User: Which surface of acylphosphatase does this minibinder cover?

The target sequence is MPTARFIVSGRVQGVFYRASTHGQALALGVAGHARNRPDGSVEVLACGTAEALDALERWLHQGPSAARVETVSREDLPEQDLHGFHTG

The starting binder is MSVKEILDEISIDIYDIIMNLKALLASGSSSSEIKSIIKKLEEAGVKVDQIVNRLEREEQAAQQ

Co-folded model of the target and the binder:
């Protein structure tokens, strides 16, 4: 399955971002995780169809209403076979 | 199950409820009460996430 890592910067920790990302990933059939980084960013690893990854990326730029997303960087990774989406 | 894990699950449940309420609004079930409930749930989700963040930082500090 196509796989990408996103690094999301801005006011994105403590704003409901990880749980919201989890809900979006489940709706899109995307596996992976969302984790807070010590530098204040959120790392999102996503494994799914190319269309699902593109849709998730569009949502990551928005985030939940309390978030202020400044950047979303994307790194395409080798294809993986991941199961479930985790927030920790 | 740790307190952090329980709070993470509560956060996920809150988001699922919000998405179901938004789907009701999109299907034409418009109501100011539904919009108010969504706002309160979003505020609750933010508070839970802030608690989880603090617990994660305390856990990391305790391991050092």
């Amino acid at each position: 399955m196509p796989t990408a890592r996103f690094i999301v910067s801005g006011r994105v920790q403590g704003v409901f971002y990880r749980a919201s990302t989890h809900g979006q990933a489940l709706a899109l059939g995307v596996a992976g995780h969302a984790r807070n980084r010590p530098d204040g960013s959120v790392e999102v690893l996503a494994c799914g169809t190319a269309e699902a990854l593109d849709a998730l990326e569009r949502w990551l730029h928005q985030g939940p209403s309390a978030a202020r997303v400044e950047t979303v960087s994307r790194e395409d990774l080798p294809e993986q076979d991941l199961h479930g989406f985790h927030t920790g | 199950m740790s307190v952090k894990e329980i709070l993470d699950e509560i956060s996920i449940d809150i988001y699922d409820i919000i998405m179901n309420l938004k789907a009701l609004l999109a299907s034409g079930s418009s109501s100011s009460e539904i919009k108010s409930i969504i706002k309160k749930l979003e505020e609750a989700g933010v508070k839970v996430d802030q608690i989880v963040n603090r617990l994660e930082r305390e856990e990391q500090a305790a391991q050092q």

Model: The modelled site spans the target's Q13 to F16 loop and the following helix out to Q24, with N36, W59, S65, A66, T87 and G88 nearby. All structures and effects on binding here are computed, not measured. Each mutant of the two-helix binder is compared with the parent sequence, meaning the best design so far.

User: Take I to Y at position 12, Y to H at position 15 and D to H at position 49. Is predicted binding stronger or weaker?

Model: The starting binder has no reliable placement on the target, so its contacts are unknown. Predicted binding is weaker. The mutant cannot be placed reliably either, and no single mutation can be blamed.

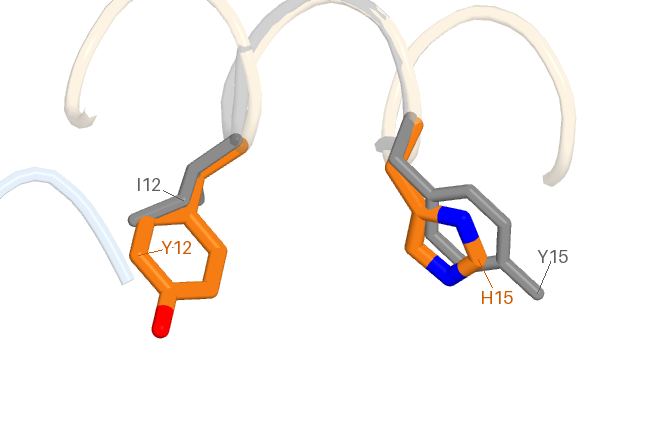
Y to H at position 15 and I to Y at position 12, with the old binder laid onto the new pose, old side chains gray, new ones orange, and no target residue (blue in other close-ups) near enough to draw. Each close-up shows one of several predicted models, with close polar atoms joined by dashes; a bond that most other predictions lack is treated as absent in the text.

User: Where does S to A at position 11 stand against the parent sequence?

Model: Binder S11, in the first helix, has no dependable contacts to describe. The mutant is predicted to be ahead and becomes the parent sequence. A11 grazes target F16 and A19, so a methyl group may suit this nonpolar patch better than a hydroxyl.

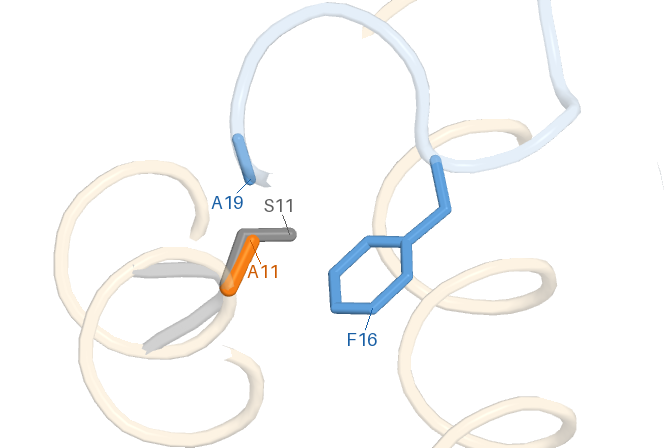
S to A at position 11, with target F16 and A19.

User: How does D to M at position 8 change binding?

Model: Binder D8, in the first helix, just brushes target T87. The mutation greatly boosts predicted binding and is kept. M8 rests against T87, probably because a long, flexible, uncharged chain settles where a short carboxylate cannot.

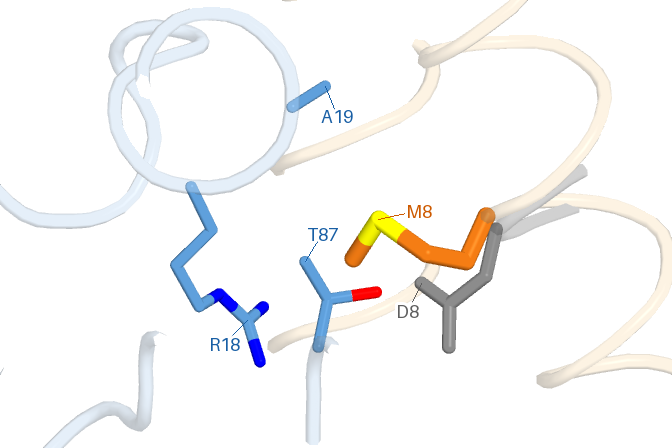
D to M at position 8, with target R18, A19 and T87.

User: Is N to D at position 53 expected to bind more strongly or more weakly?

Model: Binder N53, in the second helix, skims target Q13, G14, R18 and N36. Expected binding is weaker, so N53 stays. D53 forms a salt bridge with R18 and hydrogen bonds to N36 and the G14 backbone, attractive contacts that do not explain the loss.

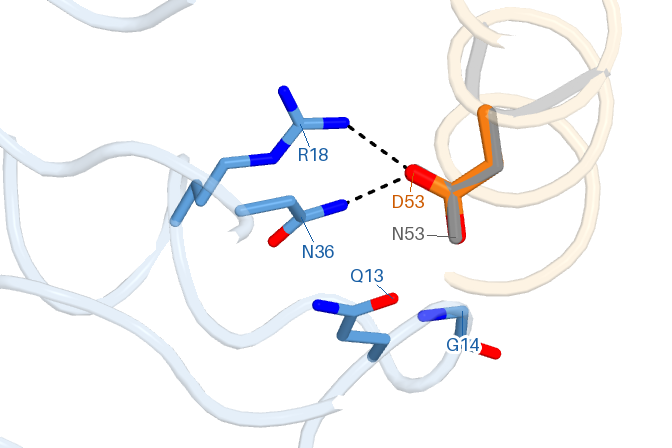
N to D at position 53, with target Q13, G14, R18 and N36.

User: Where does M to E at position 8 land?

Model: Binder M8 lies against target T87. The mutant falls behind in the predictions. E8 only grazes target T87 and G88, and binder I12 loses its packing against target A19. Length apparently is not enough when the tip is charged.

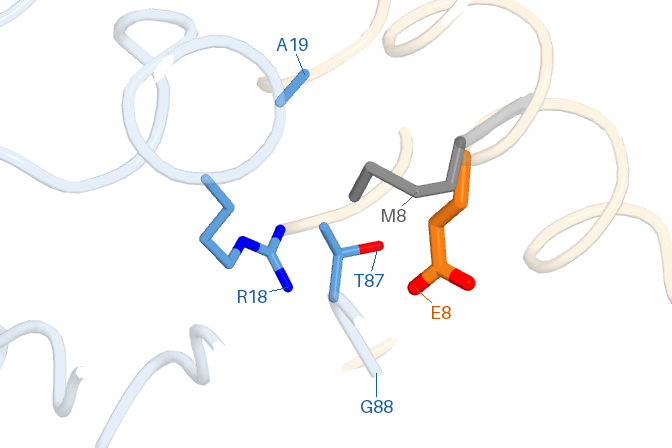
M to E at position 8, with target R18, A19, T87 and G88.

User: What does M to L at position 8 do?

Model: It replaces the same methionine on target T87 and sharply erodes predicted binding, so M8 stays. L8 makes only glancing contact with target R18, T87 and G88. Leucine is also hydrophobic, but its shorter, branched shape may prevent the same fit.

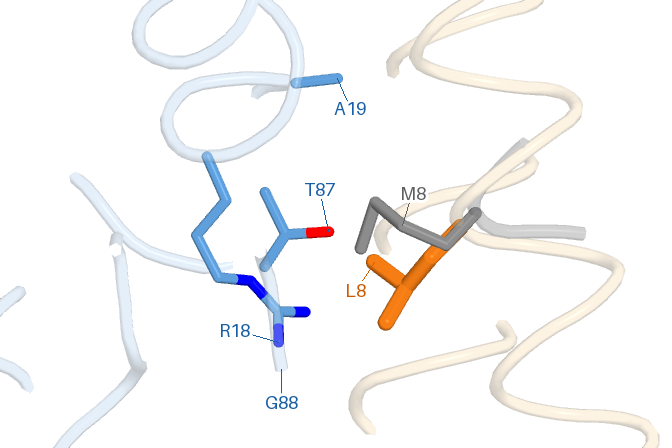
M to L at position 8, with target R18, A19, T87 and G88.

User: Is R to T at position 57 predicted to be stronger or weaker?

Model: Binder R57, in the second helix, has no lasting contact with the target. Predicted binding is weaker. T57 has none either, so contacts give no explanation, though threonine's branching near the backbone generally suits helices poorly.

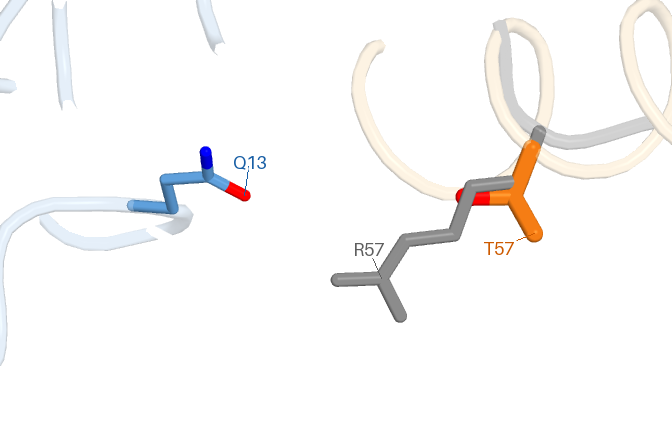
R to T at position 57, with target Q13.

User: Where does a mutant with E to D at position 42, D to A at position 49 and N to T at position 53 stand?

Model: All lie in the second helix. Binder E42 hydrogen bonds to target S65, and binder N53 has only light contacts. Binder D49 hydrogen bonds to the backbone of target G14, V15 and F16, presses against G14 and F16, and forms a salt bridge with R18.

The mutant is predicted to be far behind. D42 merely brushes target F16 and S65, A49 keeps only the G14 packing, and binder Y15 stops packing against target Q24. New hydrogen bonds, from T53 to the target's G14 backbone and from binder R57 to target Q13, do not compensate. Losing the D49 network is a plausible cause, but it is not isolated here.

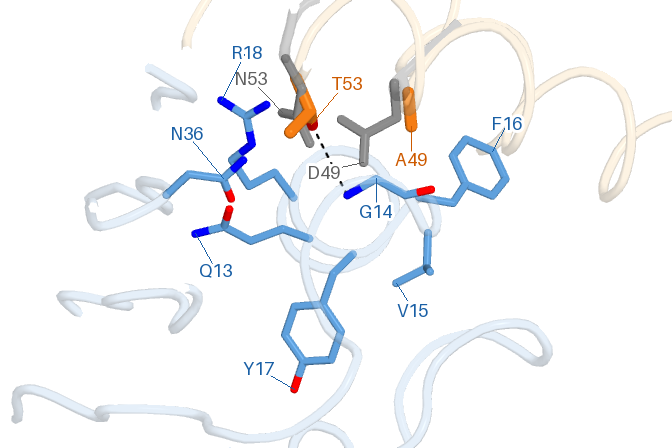
D to A at position 49 and N to T at position 53, with target Q13 through R18 and N36.

User: How does D to K at position 49 alone affect binding?

Model: Binder D49 holds the target's loop backbone and R18. The mutation severely erodes predicted binding, and the mutant has no reliable placement. Lysine cannot accept hydrogen bonds from backbone amides, and its positive charge probably repels R18.

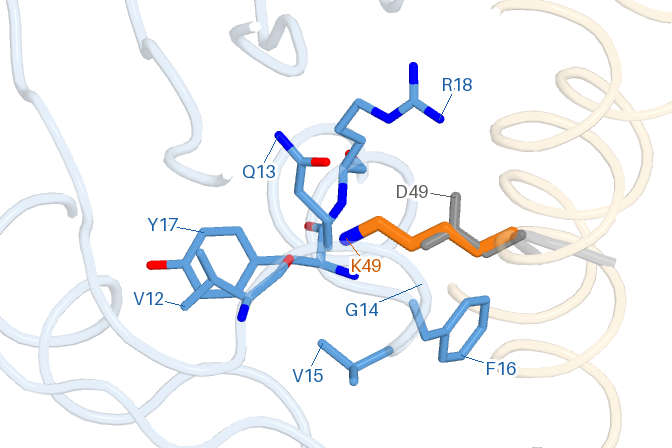
D to K at position 49, laid onto the parent's pose, with target V12 through R18.

User: Is N to Y at position 53 a stronger or weaker binder in the predictions?

Model: Binder N53 lightly touches target Q13, G14, R18 and N36. Predicted binding is about on par, so the parent sequence stays. Y53 lies against Q13 and G14, suggesting room for a ring but little benefit from it.

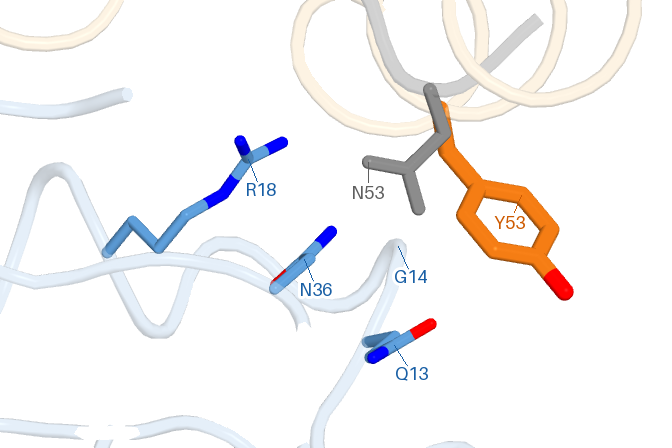
N to Y at position 53, with target Q13, G14, R18 and N36.

User: Where does D to Y at position 16 stand?

Model: Binder D16, in the first helix, makes no persistent target contact. The mutant is computed to be far behind. Y16 makes none either, so the contacts leave this large loss unexplained.

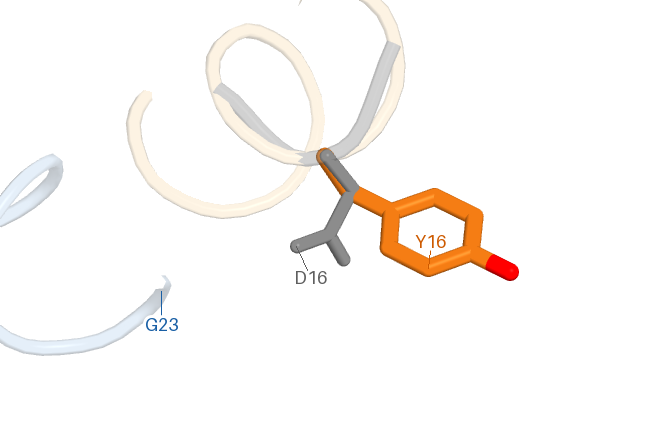
D to Y at position 16, with target G23.

User: Briefly, how does V to I at position 52 change binding?

Model: Binder V52, in the second helix, grazes target R18. The mutation boosts predicted binding and joins the parent sequence. I52 still only grazes R18. Its extra carbon might improve local packing, but the contacts show no clear difference.

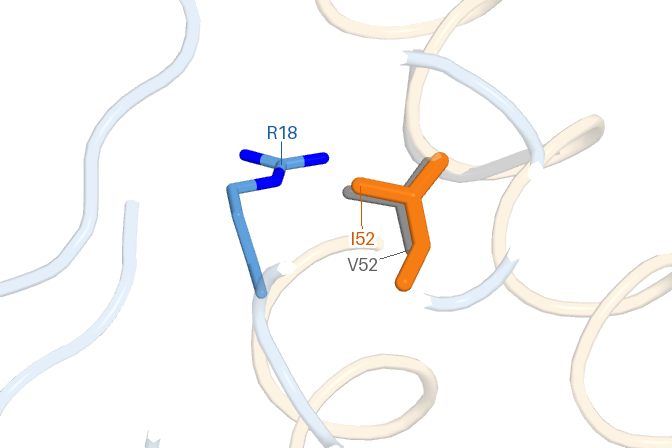
V to I at position 52, with target R18.

User: Is predicted binding stronger or weaker with L to I at position 24?

Model: Binder L24, in the first helix, has no regular target contact. The prediction is about on par, and L24 stays. I24 also lacks contact, consistent with a mild swap outside the interface.

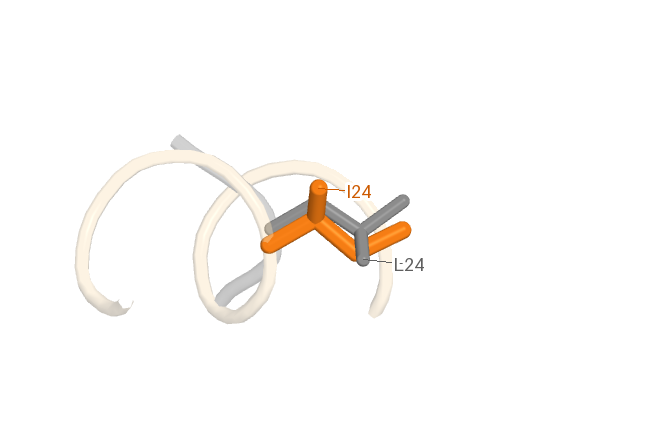
L to I at position 24, with no target residue near enough to draw.

User: How does a mutant with I to T at position 12, Y to Q at position 15 and D to V at position 49 compare?

Model: Binder I12 sits against target A19 and H22. Binder Y15 covers target F16, S20, G23 and Q24 and hydrogen bonds to Q24, while binder D49 holds the target's loop and R18. The mutant is predicted to be far behind and cannot be placed reliably. It probably strips away too much packing and hydrogen bonding, though each mutation's share is unknown.

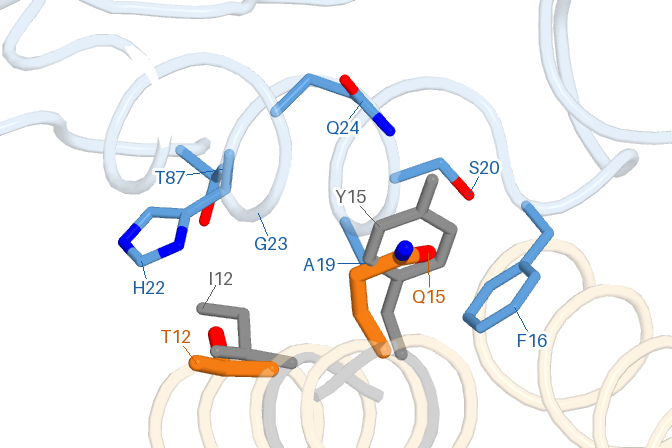
Y to Q at position 15 and I to T at position 12, laid onto the parent's pose, with target F16, A19, S20, H22, G23, Q24 and T87.

User: What does S to E at position 32 do to binding?

Model: Binder S32, in the second helix, has no sustained target contact. The mutation erodes predicted binding. E32 gains no such contact, so the interface offers no explanation.

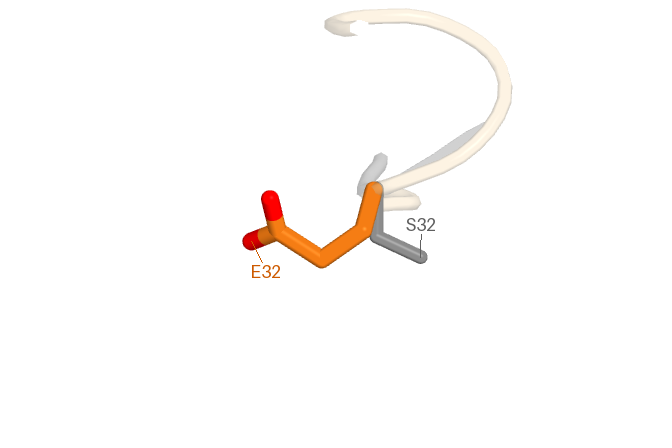
S to E at position 32, with no target residue near enough to draw.

User: Take N to R at position 20, I to V at position 38 and I to V at position 52. Is expected binding stronger or weaker?

Model: Binder N20, in the first helix, and I38, in the second, lack lasting target contacts, while I52 brushes target R18. Expected binding is weaker, with that contact pattern unchanged. Returning to V52 undoes an earlier gain and may contribute, but the other mutations could matter too.

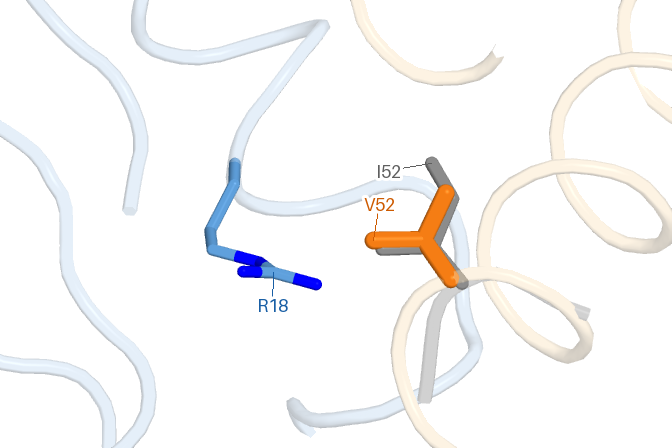
I to V at position 52, with target R18.

User: Where do N to R at position 20, S to A at position 27 and S to D at position 30 leave the binder?

Model: Binder N20 and S27 lie in the first helix and S30 in the connecting loop, none in consistent contact with the target. The mutant is predicted to be ahead, and all three mutations are kept. The new residues add no lasting contacts. Alanine may stabilize the helix, or the charges may help, but none can be credited alone.

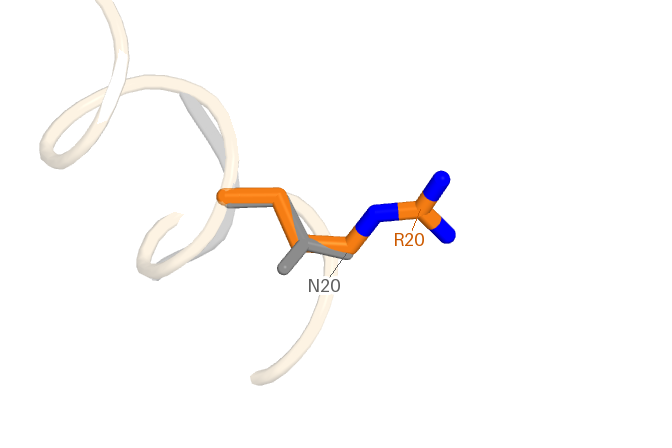
N to R at position 20, with no target residue near enough to draw.

User: How does Y to L at position 15 change binding?

Model: Binder Y15 spans target F16, S20, G23 and Q24, with a hydrogen bond to Q24. The mutation greatly erodes predicted binding, so Y15 stays. L15 still meets F16 and S20 but loses G23 and Q24, suggesting that tyrosine's reach and hydrogen bonding matter.

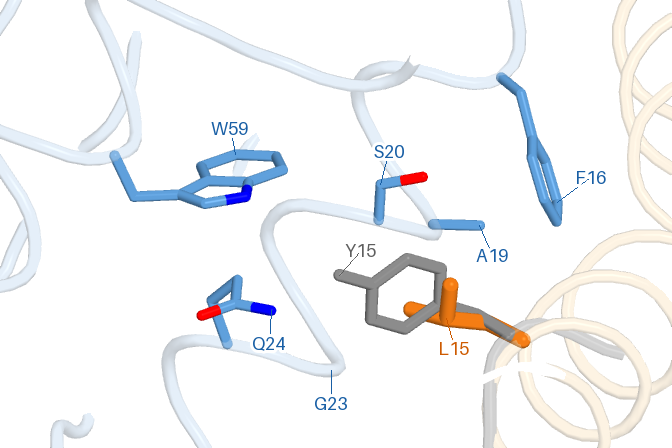
Y to L at position 15, with target F16, A19, S20, G23, Q24 and W59.

User: Which design is best overall?

Model: It carries M8, A11, R20, A27, D30 and I52. It is predicted to bind far better than the start, with a confidently modelled interface.

Its sequence is MSVKEILMEIAIDIYDIIMRLKALLAAGSDSSEIKSIIKKLEEAGVKVDQIINRLEREEQAAQQ

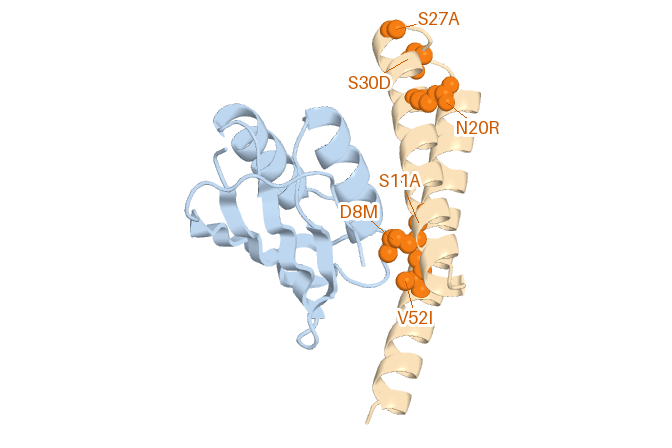
The whole final complex, with the target pale blue, the binder pale orange and side chains that differ from the start as orange spheres.

User: What does this target want from a binder?

Model: On the binder's second helix, the predictions favor aspartate at position 49, meeting the target's G14 to F16 backbone and R18. Around it, binder V46 packs against target V15, and binder E56 pairs with target R18. Hydrogen bonds join binder E42 to target S65, binder Q50 to target G14 and, in the final model, binder N53 to target R18 and N36.

On the first helix, they favor flexible methionine at position 8 against target T87, small alanine at 11, and tyrosine at 15 reaching target Q24. Nonpolar binder I12 covers target A19 and H22, while binder I14 and I18 meet target F16. Several of these supporting residues are never varied alone. Isoleucine at 52 and the R20, A27 and D30 combination are also favored, for reasons the contacts do not reveal.

The predictions argue against lysine at binder position 49, leucine at 8 or 15, and acidic residues at 8 or aspartate at 53. They also disfavor tyrosine at 16, glutamate at 32 and threonine at 57, so a position without target contacts is not automatically free to change.